# Designing a minibinder against a cyanobacterial M67 metallopeptidase

The target is an M67 family metallopeptidase from Cyanophyceae.

Target sequence: MSIQLLSEHLQTIYNHAESTYPDECCGIILGYLGTSKTVVEVMPTENAWIQEAANFPGEVQSQERRYAIAPQVMLQVQKTARDNSLNIIGIYHSHPDYAAIPSECDRIYAWPEYSYIIVSVQNSKADDIQSWSLDQHHQFQPELIKNII

Starting binder sequence: MKKLTRRQKDVRLAEAFYKVEYGIDIDASSLSEEELEEVIKEVKKENKKYVSGIKNSEELDRAFEKLFLFF

Predicted starting complex, target first:
């Protein structure tokens, strides 16, 4: 299983992840489905955790280890993707000072249709990027990132 | 992690729809259960064309659940 993208897509993700350090960044990946996924567009989004956390009293009010994409953003992007004959094929987020490995929370709330790209940012610099997708047992498996020029 | 109730999700979905369609922030928590049900029915009806591969109402409901992304 692989996800194919361009160097410009990676640069967008890296720049976003570094710009929000030490908070988590997040965004939406649009493209084509198939035997492998093909990225067409990377859409940085605001990390809406602080706003959405108000719905979960007692949750951590920090974006350093949490992220959310607002439902209105997801709805708008879904409409735009449909109008352009694209799909939401994945989500990316960053791990400030943590490895690019999904957490148990990431696994529990993941959707099997999406690829999950995680960027590790160490000391304000992106230093690793991994892609993950759920198997038939709802467990994350590594997904090959193919940089096509 | 605490899950949102059905009402909390419906309130948030109605608010997201109004923001996207009309550019306004509403407080849908003040709606009665009946009012909220009517709004959600209309939201789902108006937006089902933006989700691909929907074969039945269960898949439609699942598609709207995917709008709630928090980790």
């Amino acid at each position: 299983m692989s996800i194919q993208l361009l160097s410009e897509h990676l640069q967008t993700i890296y720049n976003h992840a570094e710009s929000t350090y030490p908070d988590e960044c997040c965004g939406i990946i649009l493209g084509y489905l198939g035997t492998s996924k093909t990225v067409v567009e990377v859409m940085p989004t605001e990390n809406a955790w602080i706003q959405e956390a108000a719905n979960f009293p007692g949750e951590v009010q920090s974006q350093e280890r949490r992220y959310a994409i607002a439902p209105q953003v997801m709805l708008q992007v879904q409409k735009t993707a449909r109008d352009n004959s694209l799909n939401i094929i994945g989500i990316y987020h960053s791990h400030p000072d943590y490895a690019a490995i999904p957490s148990e929370c990431d696994r529990i709330y993941a959707w099997p249709e999406y690829s999950y790209i995680i960027v590790s940012v160490q000391n304000s610099k992106a230093d690793d990027i991994q892609s993950w997708s759920l198997d038939q047992h709802h467990q994350f498996q590594p997904e090959l990132i193919k940089n096509i020029i | 992690m605490k899950k949102l109730t059905r009402r909390q999700k419906d309130v948030r979905l109605a608010e997201a729809f109004y923001k996207v369609e009309y550019g306004i922030d509403i407080d849908a928590s003040s709606l009665s259960e009946e009012e909220l049900e009517e709004v959600i029915k209309e939201v789902k009806k108006e937006n089902k064309k933006y989700v691909s591969g929907i074969k039945n109402s269960e898949e439609l409901d699942r598609a709207f659940e995917k709008l709630f992304l928090f980790f």

None of these binders has been made or tested, so every structure and binding effect described here is a prediction.

## The binder's ends and first helix

What happens with Leu4Gln/Phe71Val? In the starting design, which serves as the first parent, Leu4 rests on target Asn55 and Phe56. Binder Phe71 lies against target Tyr67, Asp106 and Tyr109, and its backbone hydrogen-bonds to Arg66 and Tyr67. The modelled interaction gets much weaker, and the candidate has no reliable placement on the target. Losing the aromatic ring may matter, but the two replacements cannot be judged separately.

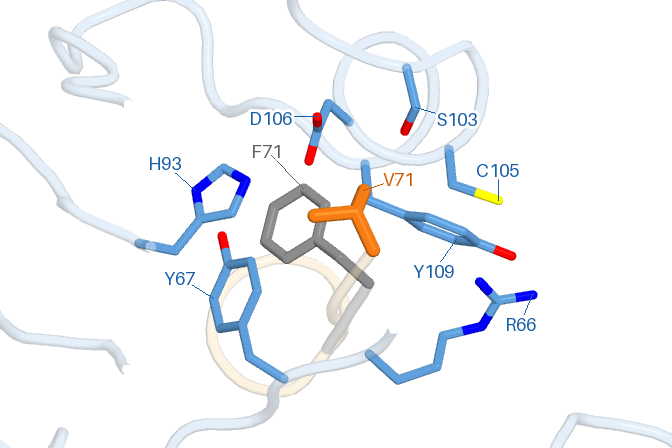
Phe71Val, with the old side chain in gray, the new one in orange and target residues, including Arg66, Tyr67, Asp106 and Tyr109, in blue. Only one of the repeated predictions is pictured each time, with dashes for its possible hydrogen bonds; some don't hold up in repeat predictions, and the text doesn't count them.

How does Ala16Glu fare? Ala16, on the binder's first helix, sets its methyl group against target Pro71 and Gln72. The replacement brings a large predicted loss, and no convincing complex emerges. Glutamate is probably too long for this close contact, and partly burying its charge could add to the cost.

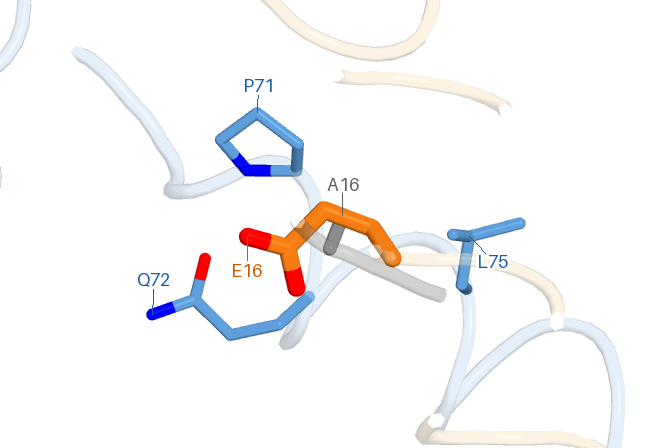
Ala16Glu beside target Pro71, Gln72 and Leu75.

What about Ala16Met? This puts a flexible, uncharged side chain where the binder's alanine meets target Pro71 and Gln72. It too is predicted to be strongly deleterious, leaving the binder's position uncertain. Since a nonpolar residue also fares badly, size is a likelier explanation than charge alone.

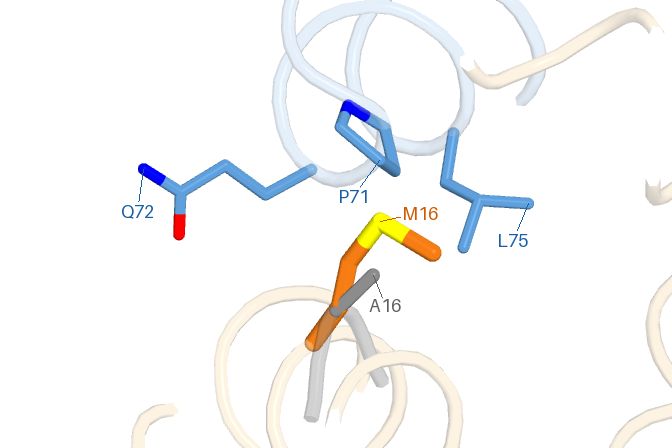
Ala16Met with target Pro71, Gln72 and Leu75.

What does Glu21His/Glu65Ala do? Binder Glu21 forms a salt bridge with target Lys79, while Glu65, on the binder's third helix, leans on target Trp111. The predicted loss is large, with no dependable bound arrangement. Histidine is mostly neutral and would be a poor partner for the lysine, though trimming position 65 may also contribute. The starting design remains the parent.

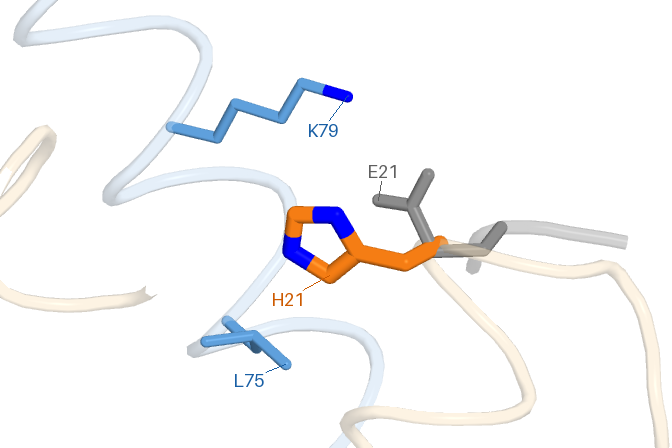
Glu21His near target Leu75 and Lys79.

## The C-terminal loop and the first helix

What comes of adding a hydroxyl through Phe70Tyr? In the parent, Phe70 of the binder's C-terminal loop touches target Phe56. The modelled interaction gets much stronger. Tyr70 keeps that contact, hydrogen-bonds to target Glu52 and fits against Glu52, Ala68 and Pro71. Binder Phe71 also reaches target Tyr116, while binder Met1 leaves target Cys105. The hydroxyl probably anchors the ring where it can pack more fully. This candidate becomes the parent.

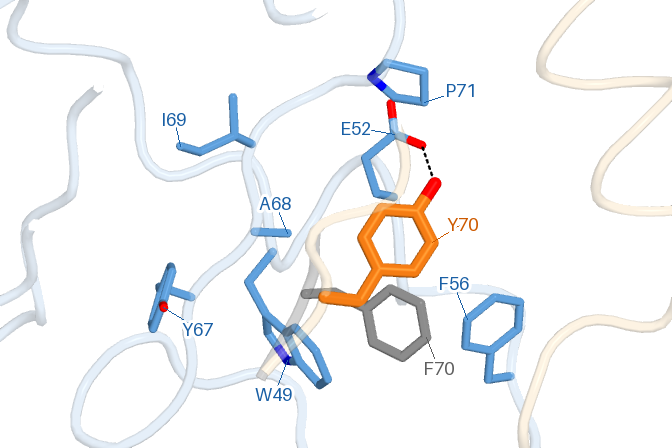
Phe70Tyr among target residues including Glu52, Phe56, Ala68 and Pro71.

How does the new parent respond to Leu4Glu/Phe68Glu? Binder Leu4 contacts target Phe56, and binder Phe68 covers target Pro71. The pair is predicted to be highly deleterious, and the binder can no longer be placed with confidence. Both replacements set a carboxylate against a nonpolar ring, which likely does little to repay the cost of shedding water. Either could be responsible.

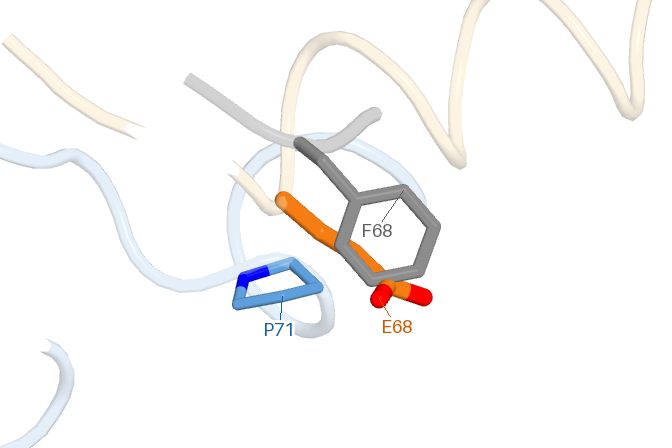
Phe68Glu next to target Pro71.

What follows from Phe68Gln/Leu69Tyr? Binder Phe68 sits on target Pro71. Its neighbor Leu69 makes a backbone-to-backbone hydrogen bond with target Ile69 and nestles among target Ile69, Met74 and Ile91. The result is a large predicted loss. Gln68 only grazes target Ile69, and Tyr69 trades the leucine's contacts for target Tyr109. Binder Tyr70 also loses target Phe56 and its hydrogen bond to Glu52, suggesting that the whole loop has been unseated.

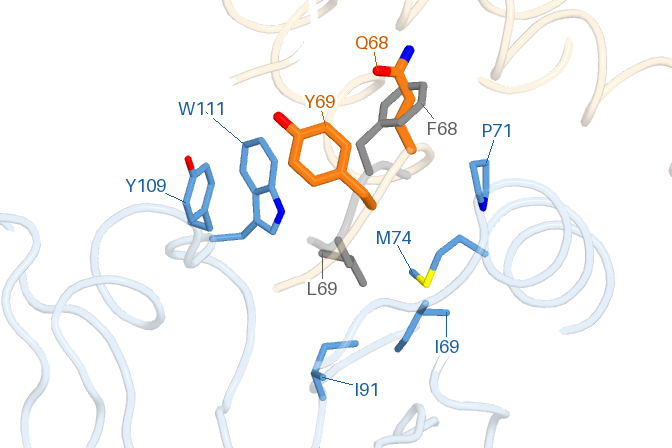
Phe68Gln/Leu69Tyr with target Ile69, Pro71, Met74, Ile91, Tyr109 and Trp111.

What is the effect of Ala16Trp? With Tyr70 in place, binder Ala16 still lies against target Pro71 and Gln72. The modelled interaction becomes far weaker, and no trustworthy binding geometry appears. Glutamate, methionine and tryptophan differ in chemistry but are all larger than alanine, so the helix probably passes too close to the target to accommodate them.

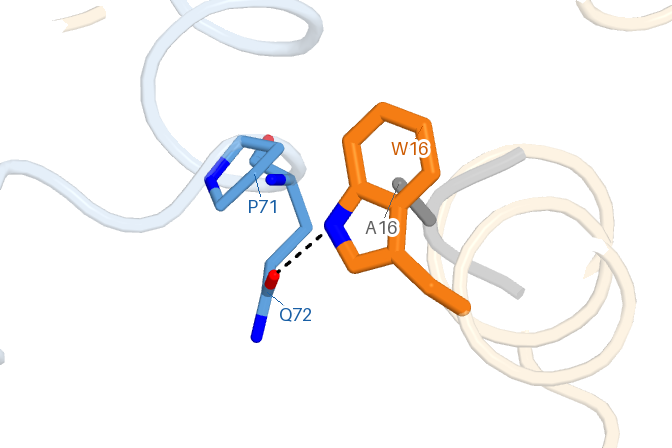
Ala16Trp beside target Pro71 and Gln72.

Where does Val20Phe/Phe71Leu lead? Binder Val20 meets Gln72, Leu75 and Gln76 on a target helix. Binder Phe71, besides its backbone hydrogen bonds, now contacts target Tyr67, Asp106, Tyr109, Ala110 and Tyr116. A large loss is predicted, with no clear placement for the binder. Phenylalanine may crowd the helix contact, leucine may underfill the tyrosine-lined site, or both.

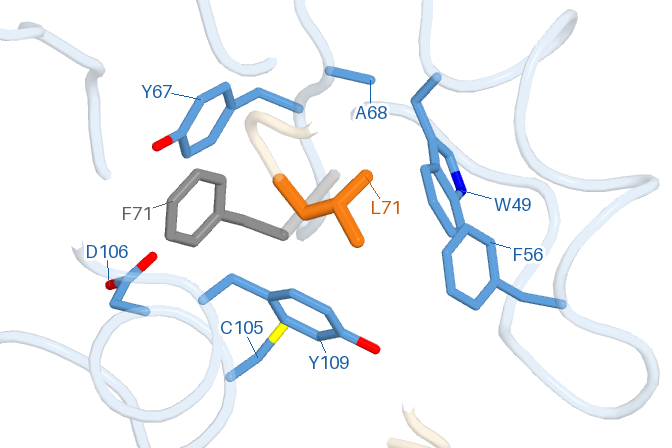
Phe71Leu among target residues including Tyr67, Asp106 and Tyr109.

How does Leu69Lys compare with the parent? The binder's leucine occupies the nonpolar patch formed by target Ile69, Met74 and Ile91. Lysine is predicted to be strongly deleterious. Yet it keeps those contacts and the backbone pairing, and adds hydrogen bonds to target Tyr116 and the backbone of Tyr109. Burying a charge plausibly costs more than these bonds return. Binder Phe71 also loses its backbone hydrogen bond to target Arg66, so the longer side chain may disturb the loop.

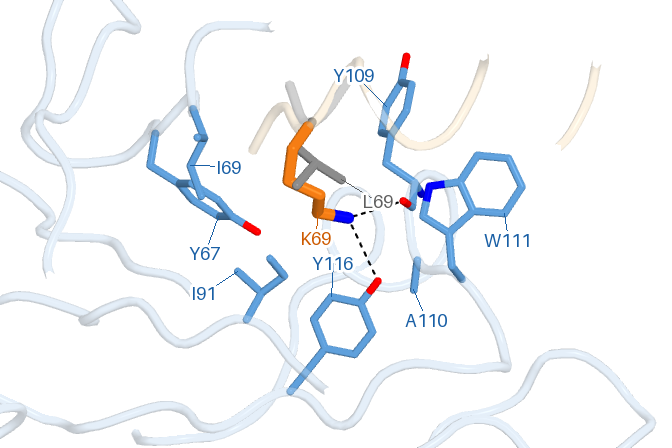
Leu69Lys with target residues including Ile69, Ile91, Tyr109 and Tyr116.

What about Leu67Met/Phe71Tyr? Binder Leu67 rests on target Met74 and Leu75, and binder Phe71 fills the site around target Tyr67, Tyr109 and Tyr116. The modelled interaction gets weaker. Met67 touches target Gln78 instead, while Tyr71 turns toward target Glu52, Phe56 and Ala68, retaining Tyr109 and a hydrogen bond to Tyr67. The phenylalanine's site may not suit a hydroxyl, but the lost leucine packing could equally explain the result.

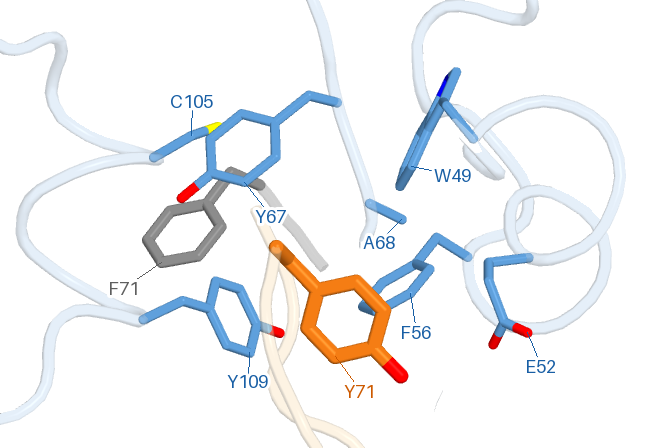
Phe71Tyr with target residues including Glu52, Phe56, Tyr67, Ala68 and Tyr109.

## Helix contacts and the loop's nonpolar patch

What does Tyr50Ile/Val51Ala change? Tyr50, on the binder's second helix, lies along target Lys79 and Arg82, whereas binder Val51 just brushes target Gln78. This candidate shows a large predicted loss. Ile50 hardly reaches Arg82, Ala51 has no consistent partner, and binder Tyr70 parts from target Glu52. A broad ring probably suits the long lysine and arginine side chains better than isoleucine does, although its role is not isolated here.

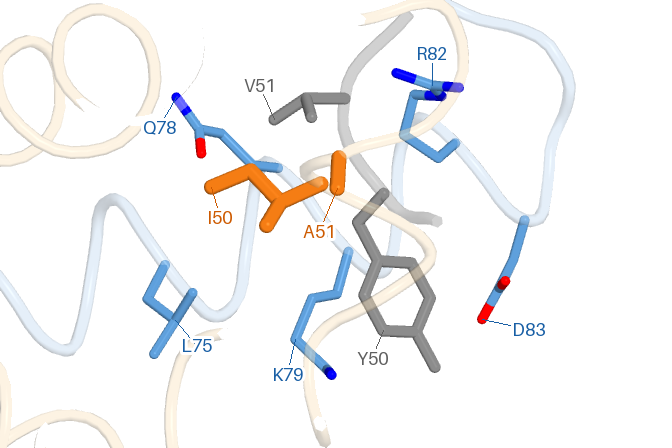
Tyr50Ile/Val51Ala facing target Leu75, Gln78, Lys79, Arg82 and Asp83.

How does Arg12Gln turn out? Binder Arg12 forms a salt bridge with target Glu52, touches Pro71 and hydrogen-bonds to Gln72. With glutamine, the modelled interaction is much weaker. Gln12 still meets Pro71 and hydrogen-bonds to Glu52, but the charge pairing and the link to Gln72 are gone. Arginine's charge and reach seem to tie two target helices together in a way the shorter amide cannot.

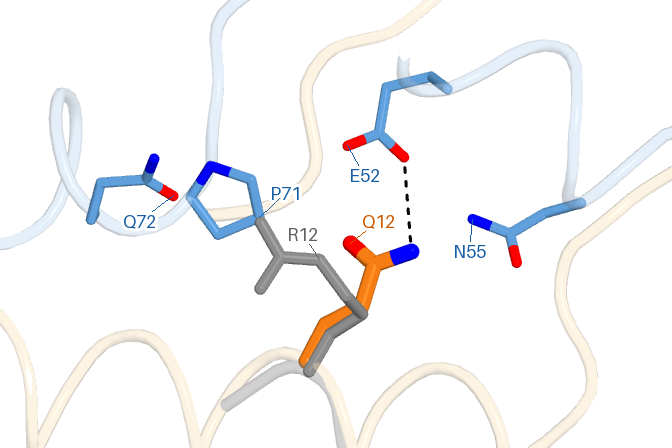
Arg12Gln with target Glu52, Asn55, Pro71 and Gln72.

What does Leu69Tyr do on its own? Binder Phe68 stays this time, and only the leucine against target Ile69, Met74 and Ile91 changes. The predicted loss is again large. Tyr69 keeps the backbone pairing, touches target Met74, Ile91, Trp111, Tyr114 and Tyr116, and hydrogen-bonds to Tyr116. However, binder Phe71 loses target Ala110 and its backbone hydrogen bond to Arg66. As with lysine, a longer, polar-tipped residue may gain contacts at the expense of the loop's fit.

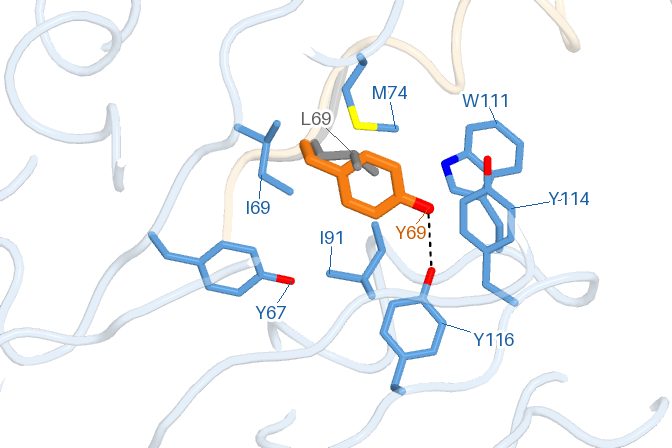
Leu69Tyr among target residues including Ile69, Met74, Ile91, Trp111 and Tyr116.

## The third helix and the N-terminus

What happens with Lys66Phe? Lys66, on the binder's third helix, lies against target Trp111. The replacement is predicted to be strongly deleterious. Phe66 keeps Trp111 and adds target Glu113, while the binder's N-terminal contacts shift and its Arg12 loses the hydrogen bond to target Gln72. The local packing does not explain the loss, though removing a positive charge near Glu113 may play a part.

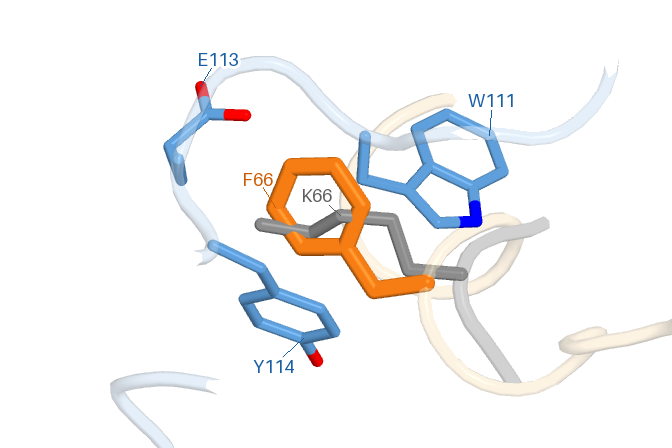
Lys66Phe beside target Trp111, Glu113 and Tyr114.

How does Lys2Arg/Glu65Asp fare? Binder Lys2 only skims target Phe56, Pro57 and Glu59, and binder Glu65 rests on target Trp111. The pair gives a predicted gain. Arg2 forms a salt bridge with target Glu59 and lies against Trp49, Arg66, Cys105 and Tyr109, despite the like charge of Arg66. Asp65 keeps Trp111. Binder Met1 exchanges its contacts with target Trp49 and Tyr109 for a backbone hydrogen bond to Pro57. The new contacts point to the arginine, but neither replacement is tried alone. Both are carried forward with Tyr70 in the new parent.

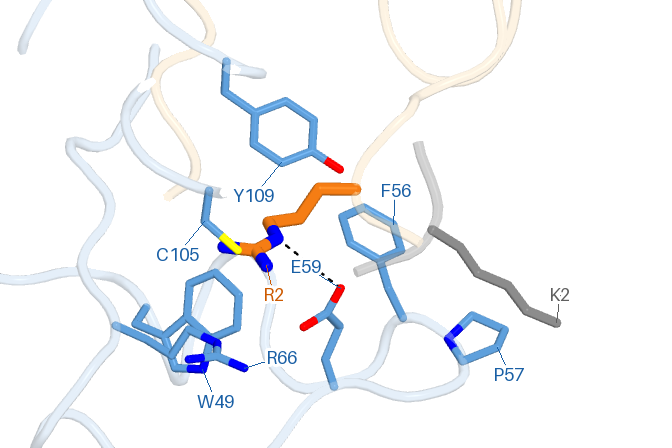
Lys2Arg with target residues including Trp49, Glu59, Arg66, Cys105 and Tyr109.

What does Lys66Ile do in this parent? Binder Lys66 still leans on target Trp111. The modelled interaction gets far weaker. Ile66 touches target Trp111 and Tyr114, but binder Met1 loses its bond to target Pro57, and binder Tyr70 loses target Ala53 and Pro71. With both an aromatic and a branched nonpolar residue disfavored, lysine's charge or flexibility may be what matters here.

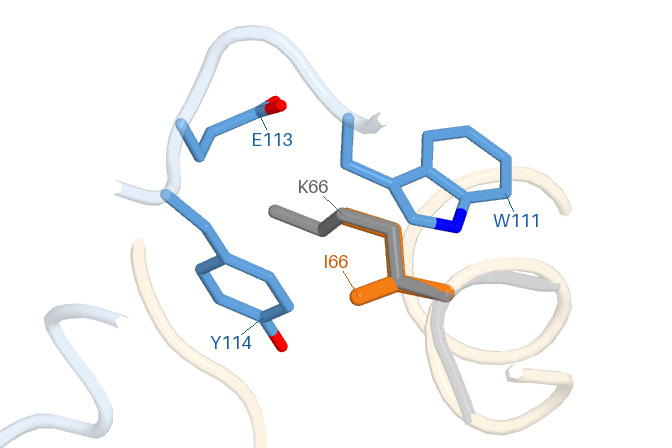
Lys66Ile beside target Trp111, Glu113 and Tyr114.

## The interface as a whole

The best design is Lys2Arg/Glu65Asp/Phe70Tyr, which has a confidently modelled interface and a large predicted gain over the start.

Its sequence is: MRKLTRRQKDVRLAEAFYKVEYGIDIDASSLSEEELEEVIKEVKKENKKYVSGIKNSEELDRAFDKLFLYF

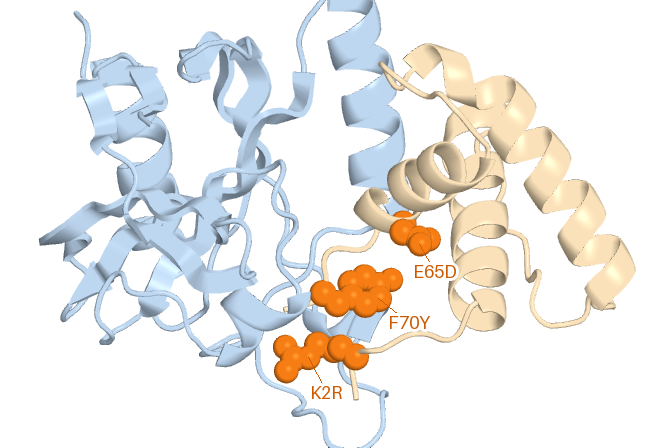
The final complex, with the target in pale blue, the binder in pale orange and the side chains that differ from the start as orange spheres.

The predictions favor a binder whose C-terminal loop pairs its backbone with target Tyr67 and Ile69 and presents closely fitting side chains. That means leucine at binder position 69 for the nonpolar patch, and tyrosine at 70 to combine ring packing with a hydrogen bond to target Glu52. Binder Leu67, Phe68 and Phe71 also appear worth keeping, although the evidence comes only from paired replacements.

On the binder's helices, the predictions favor arginine at 12 to bridge target Glu52 and Gln72, a small alanine at 16, and lysine at 66 beside target Trp111. Paired replacements give more tentative support to binder Val20, Glu21 and Tyr50, and to Arg2, which reaches target Glu59, together with Asp65.

The changes to avoid, by these predictions, are added bulk at binder position 16, loss of the arginine at 12, nonpolar replacements at 66, and longer charged or polar residues at 69, even when they touch more of the target.